Client: What chemical problem does this site on a gammaproteobacterial PD-(D/E)XK nuclease family protein pose for a nanobody?

Consultant: It mixes aromatic and aliphatic side chains with charged groups and exposed backbone, so a binder must cover greasy surface while satisfying the polar groups beside it. All structures and outcomes here are computed, and none has been measured.

Client: The target sequence is: RAQRRDELEFYFPLARIEAATLNRLLEATTLAAEAAALRFDAVEGVLKGYIDLVFEHAGRFYLADYKSNWLGATAADYAPAALRAAMAEHRYDLQYLVYTVALHRYLRLRVPDYDYERHFGGVYYLFLRGMAPGQGDAGIYFDRPPASLVRALEAALCGGA

The starting nanobody, numbered sequentially like the target, is: QVQLQESGGGLVQAGGSLRLSCAASGTGFITLSSGWYRQAPGKQREWVAGIDIGGRINYADFVKGRFTISRDNAKNTVFLQMNSLKPEDTAVYYCNRLVIVGGIIEQPWGKGTQVTVSS

Predicted structure:
Amino acid sequence: RAQRRDELEFYFPLARIEAATLNRLLEATTLAAEAAALRFDAVEGVLKGYIDLVFEHAGRFYLADYKSNWLGATAADYAPAALRAAMAEHRYDLQYLVYTVALHRYLRLRVPDYDYERHFGGVYYLFLRGMAPGQGDAGIYFDRPPASLVRALEAALCGGA
Amino acid sequence: QVQLQESGGGLVQAGGSLRLSCAASGTGFITLSSGWYRQAPGKQREWVAGIDIGGRINYADFVKGRFTISRDNAKNTVFLQMNSLKPEDTAVYYCNRLVIVGGIIEQPWGKGTQVTVSS
């Protein structure tokens, strides 16, 4: 009896954030070597969005994001290296880090004795055009951001640091 | 449509061992994660062990090294090796999977297999 939530909405006030701050944090992601640095003027306001799917399984909570990106006609175009390249090109690591912060804050309010390392299972980015039975993990990107990175990003987004 | 069937339960004396299996049948699904749960009479179902698509394994605290989850992807089967069994382990054991079928995430349950540990 697993629970799921489609399109989990989140809001939090966004502290003033500069590109340099996010770029330092993103150096800790698994995509740092592949991805270009962000460039933008400082932003602030309200951060609002939706996580496509949140579900609990096997004692842990996961978030998932469905992607319809066309990467090519064959399963090889959705192999791990190709997915990493696509993820890095779009900076989806920043996207799922923000989603992870949102879910972390949500779970802290709802799960008794919540602990990130115990209760967060990770992030699935599902490239639907590359997924098929019998093709292993083609089209499936998975990561579990370290707790220290999630906490640092939360402080930067919500705390004015 | 994904269906899960547990097997391998039975009656065993305390200190004994059992190996549970959970076979998945159906077509057009991809397994992201598999888990074992149990439910004793009058109690809520509780999580026991899990293994995800990347092979990461996690156990409930009460397992304390006595159980081992494993899988055979070619046979679409997940196992739970249960050693040093105690009367407190008496329960119906269920498997549950996180699957994608037709672009939709589903979490089917098995029908369960009874494990009874006598003192």

What does G35E/I100R do?

Consultant: It is a far poorer predicted binder, with no reliable pose. Binder G35 in CDR1 grazes target H57 and A58, while I100 in CDR3 rests on target L126 and M131. Glutamate may crowd the first spot, and arginine may suit the greasy second one poorly, but their effects cannot be separated.

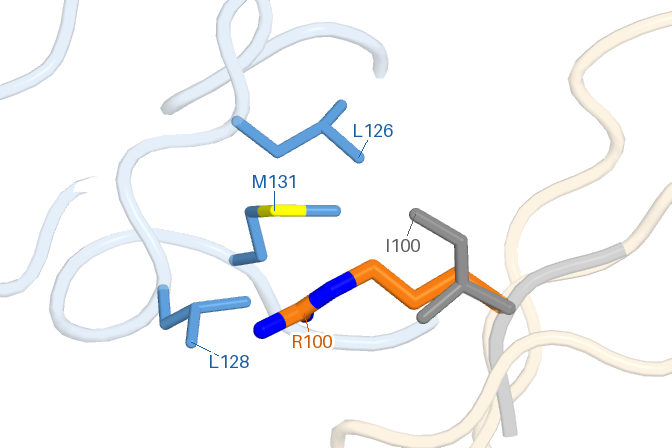
I100R, laid onto the parent's pose, is shown near target L126, L128 and M131, with the old side chain gray, the new one orange and target residues blue. These views use one predicted model apiece and draw its polar contacts as dashes; the text goes by what most predictions agree on, which may be fewer bonds.

Client: And R56M/N96S?

Consultant: Predicted binding is about unchanged. In CDR2, R56 lies against target F142, whereas methionine lies against R60 and R144. In CDR3, N96 hydrogen-bonds to target H57, which serine only brushes. Binder D52 gains a hydrogen bond and packing with target Y62, while Q107 loses its bond to the target's E56 backbone. Gains may offset losses, and the starting design remains the parent sequence.

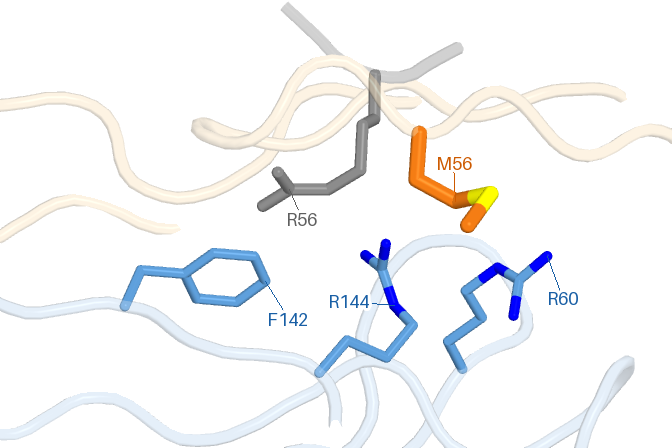
R56M is shown with target R60, F142 and R144.

Client: What about Q107H?

Consultant: It is predicted to bind worse, and its placement is uncertain. Q107 in CDR3 touches target A2 and hydrogen-bonds to the E56 backbone. A stiffer histidine may not reproduce the reach of that flexible amide.

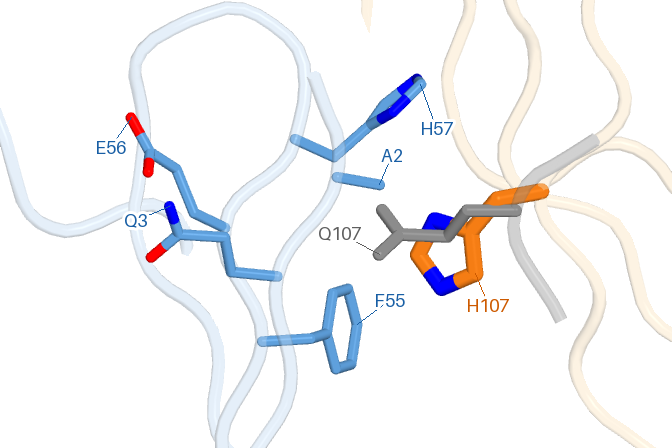
Q107H is shown with target A2, Q3, F55, E56 and H57.

Client: How does S33Y fare?

Consultant: It is predicted to impair binding severely. S33 in CDR1 nestles against target H57 and hydrogen-bonds to it, while the tyrosine design finds no convincing pose. Both have a hydroxyl, but tyrosine's sits beyond a ring that probably cannot fit.

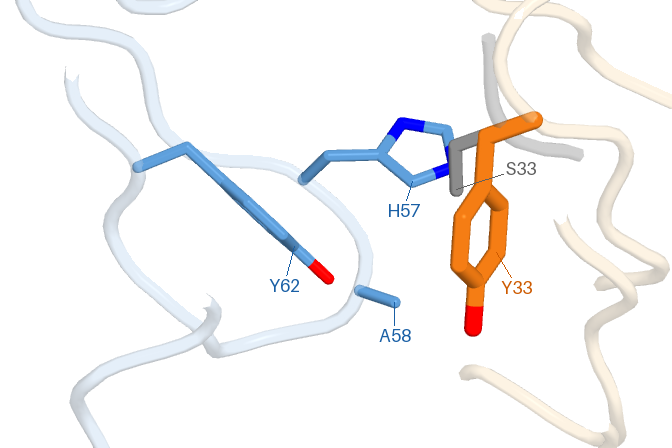
S33Y is shown with target H57, A58 and Y62.

Client: And I53Y?

Consultant: This design is a better predicted binder and becomes the parent sequence. Binder I53 in CDR2 contacts target Y124. Tyrosine keeps that contact, extends to F142 and hydrogen-bonds to D137. A ring tipped with a hydroxyl seems to suit aromatic surface bordered by an acid.

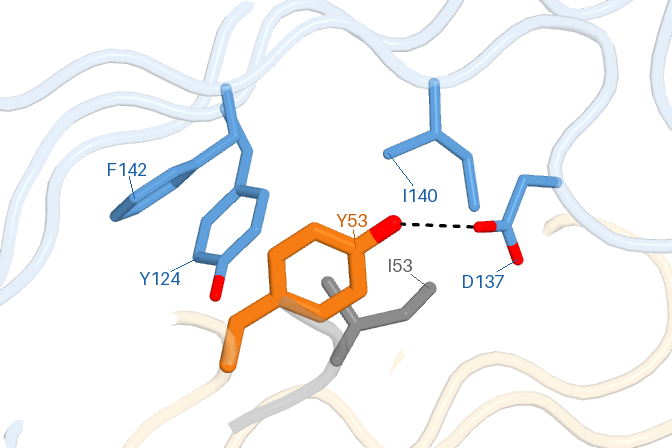
I53Y is shown with target Y124, D137, I140 and F142.

Client: What happens with G102R?

Consultant: It is predicted to bind much worse, without a dependable pose. G102 in CDR3 has no consistent target contact, so lost contacts do not explain this. Glycine may permit a loop shape that arginine disfavors.

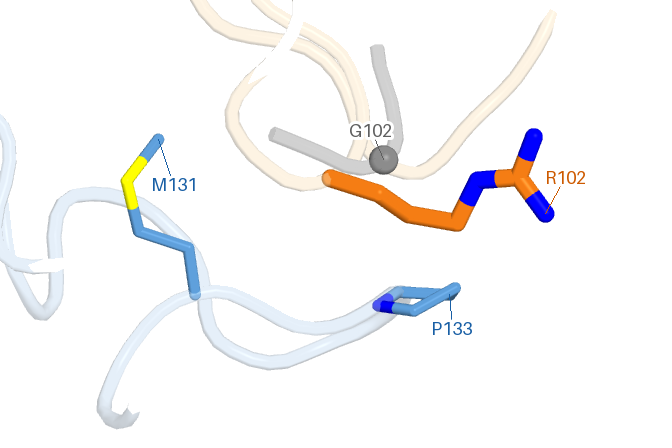
G102R, laid onto the parent's pose, is shown near target M131 and P133.

Client: And G50Y?

Consultant: It is a much poorer predicted binder. G50 in CDR2 only skims target A58, whereas tyrosine presses on H57, A58 and R60 and hydrogen-bonds to Y62. Binder I30 trades target I140 for A132, and the G103 backbone bonds to target Y66. However, binder L32 loses its backbone bond to target Y124, and S33 its packing on H57. The ring appears to gain contacts by displacing CDR1.

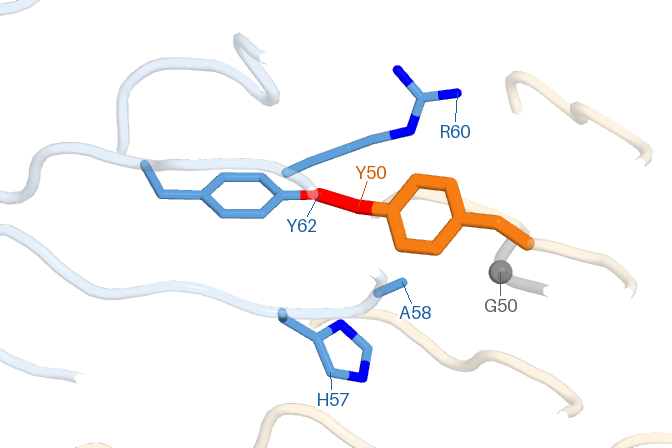
G50Y is shown with target H57, A58, R60 and Y62.

Client: What does D52L do?

Consultant: It is predicted to impair binding greatly. D52 in CDR2 forms a salt bridge with target R60, and the leucine design has no trustworthy pose. Leucine branches like aspartate but is uncharged, so it presumably leaves the arginine without its partner.

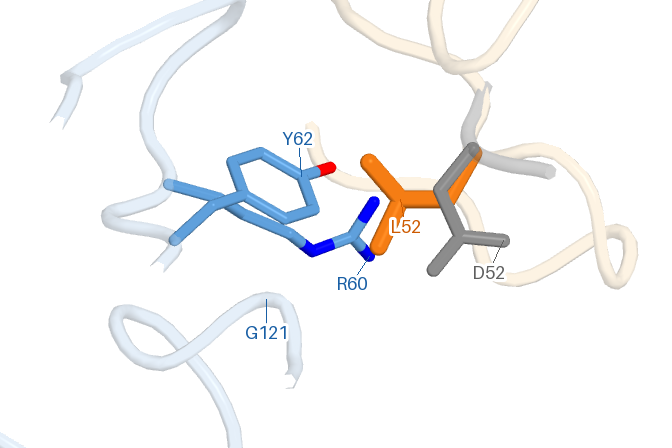
D52L, laid onto the parent's pose, is shown near target R60, Y62 and G121.

Client: What about S33R?

Consultant: It is predicted to bind far worse. Serine's close hydrogen bond with target H57 gives way to an unresolved pose. Arginine and tyrosine differ chemically but are both large, which suggests that space is limiting here.

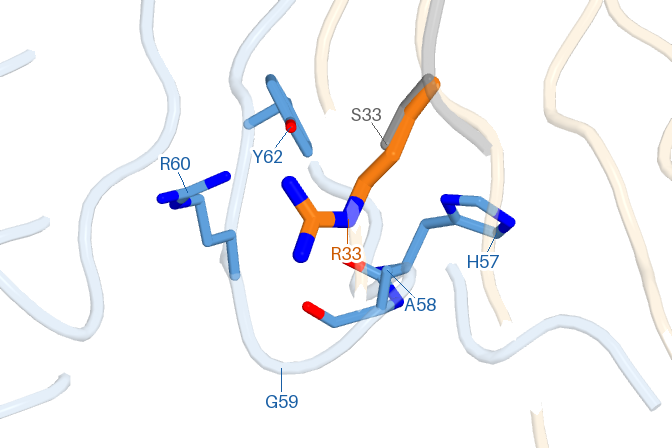
S33R, laid onto the parent's pose, is shown near target H57, A58, G59, R60 and Y62.

Client: And L32F/G35Q?

Consultant: The pair makes a far poorer predicted binder, with no credible pose. L32 in CDR1 leans on target Y124 and bonds to it through its backbone, while G35 sits beside target H57 and A58. Both replacements add bulk, and either could disturb the fit.

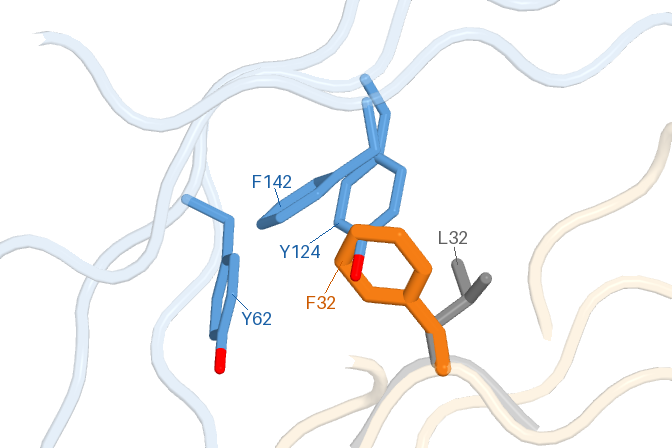
L32F, laid onto the parent's pose, is shown near target Y62, Y124 and F142.

Client: How does G35A fare?

Consultant: It is predicted to bind about as well as the parent sequence, which stays. Alanine, like glycine, just grazes target H57 and A58. Some framework contacts disappear: binder Y37's bond to the A58 backbone, W47's packing on target G59 and D61's salt bridge with target R118. A methyl group thus seems tolerable, though the limit on size remains unclear because the larger replacements come paired with others.

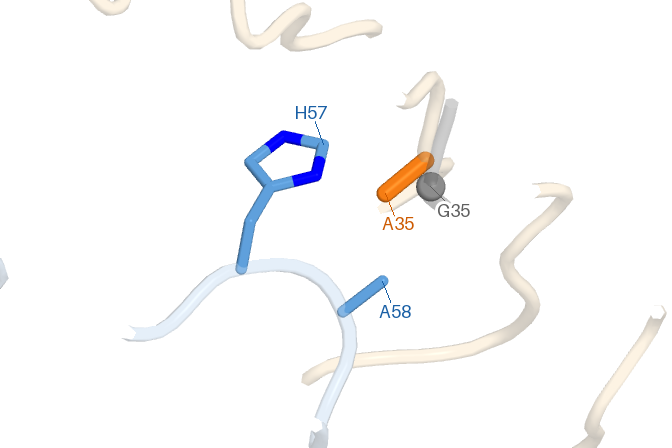
G35A is shown with target H57 and A58.

Client: What about D52S/L98I?

Consultant: These replacements are predicted to impair binding heavily, and no firm pose emerges. Serine removes the charge that pairs with target R60, echoing D52L. L98 in CDR3 lies on target F55 and H57, where isoleucine's earlier branching could alter the fit, but its own effect is unknown.

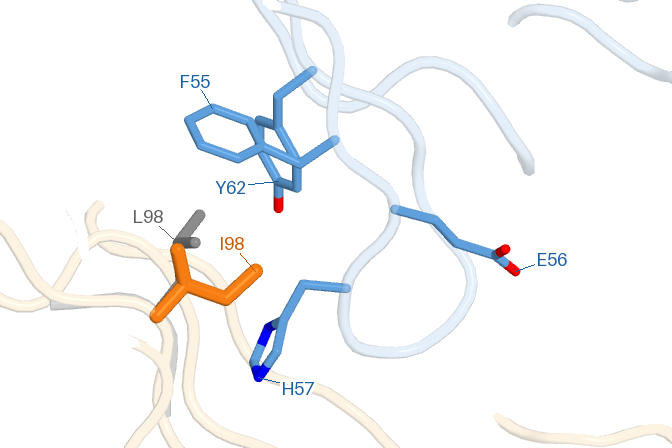
L98I, laid onto the parent's pose, is shown near target F55, E56, H57 and Y62.

Client: And N58E?

Consultant: It is predicted to bind much worse. Binder N58 in CDR2 rests against target R60, and so does glutamate, without forming a salt bridge. The contacts do not explain the drop, though they show that an acid beside an arginine need not pair with it.

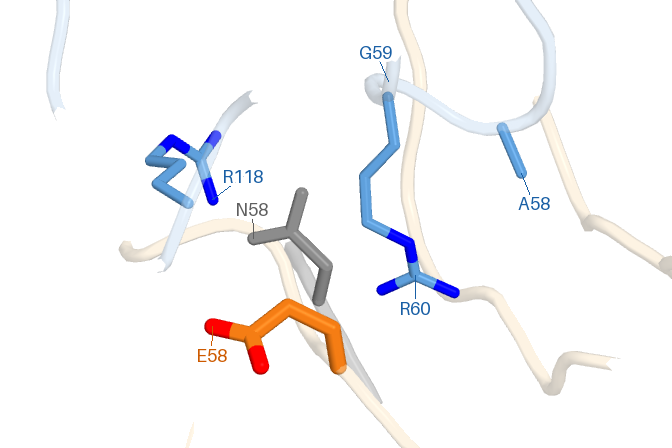
N58E is shown with target A58, G59, R60 and R118.

Client: What does N96S/G103R do?

Consultant: It is predicted to improve binding, and both replacements enter the parent sequence. Serine keeps a hydrogen bond to target H57, though asparagine's backbone bond is absent in this model. G103 in CDR3 has only glancing contact with target Y66 and L128, whereas arginine lies along L128 and hydrogen-bonds to its backbone. Its long stem and polar tip plausibly suit that spot, but neither replacement appears alone, so the credit stays with the pair.

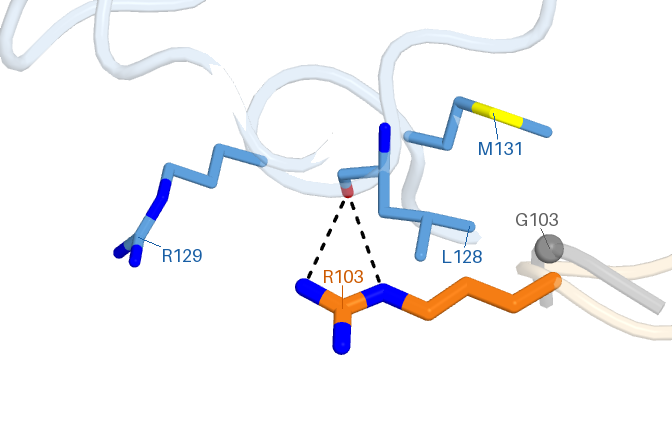
G103R is shown with target L128, R129 and M131.

Client: And V101Y?

Consultant: This is a better predicted binder and is carried forward. V101 in CDR3 has no lasting target contact, while tyrosine settles against target P133, a common pairing of rings. Binder G28 gains a backbone-to-backbone bond with target G134, and L98 reaches target Y62. Meanwhile I30 leaves target I140, and both L32's backbone bond and Y53's packing with target Y124 are lost. The gains apparently outweigh the losses.

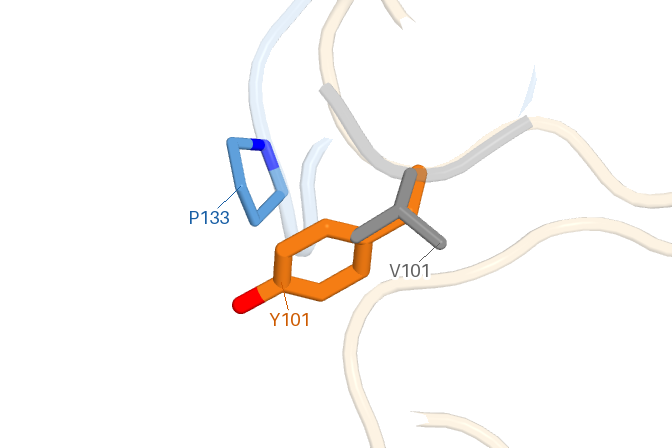
V101Y is shown with target P133.

Client: Which design is best overall?

Consultant: The one carrying I53Y/N96S/V101Y/G103R, which has a confidently modelled interface and is predicted to bind far better than the start.

Its sequence is: QVQLQESGGGLVQAGGSLRLSCAASGTGFITLSSGWYRQAPGKQREWVAGIDYGGRINYADFVKGRFTISRDNAKNTVFLQMNSLKPEDTAVYYCSRLVIYGRIIEQPWGKGTQVTVSS

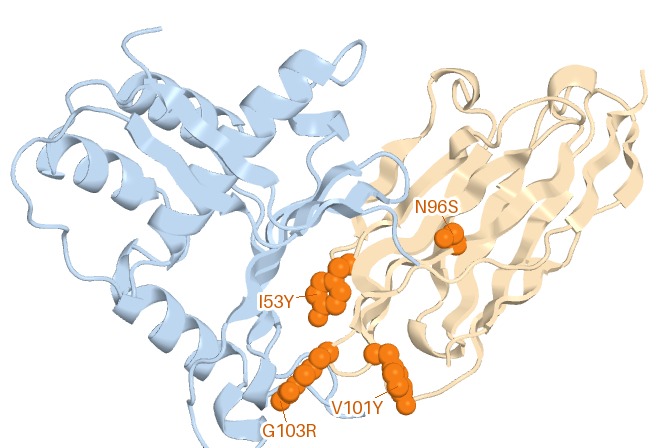
The whole final complex is shown with the target pale blue, the binder pale orange and side chains that differ from the start as orange spheres.

Client: What does this target want from a binder?

Consultant: The predictions favor a snug fit around target H57, with small, polar serines at binder positions 33 and 96 and leucine at 98 covering target F55, H57 and Y62. Framework Y37 and W47 hydrogen-bond to the target's A58 backbone, and the acids D52 and D61 pair with target R60 and R118. Aliphatic L32, I100 and I105 cover hydrophobic surface, while the amides N58 and Q107 bond to target backbone.

Larger side chains are favored at particular spots: tyrosine at 101 against target P133, arginine at 103 along target L128 in combination with S96, and tyrosine at 53, although its initial contacts do not persist in the final model. The predictions argue against bulk at 33 or 50, removing the acid at 52, glutamate at 58, arginine at 102 and histidine at 107, and they support nothing larger than alanine at 35.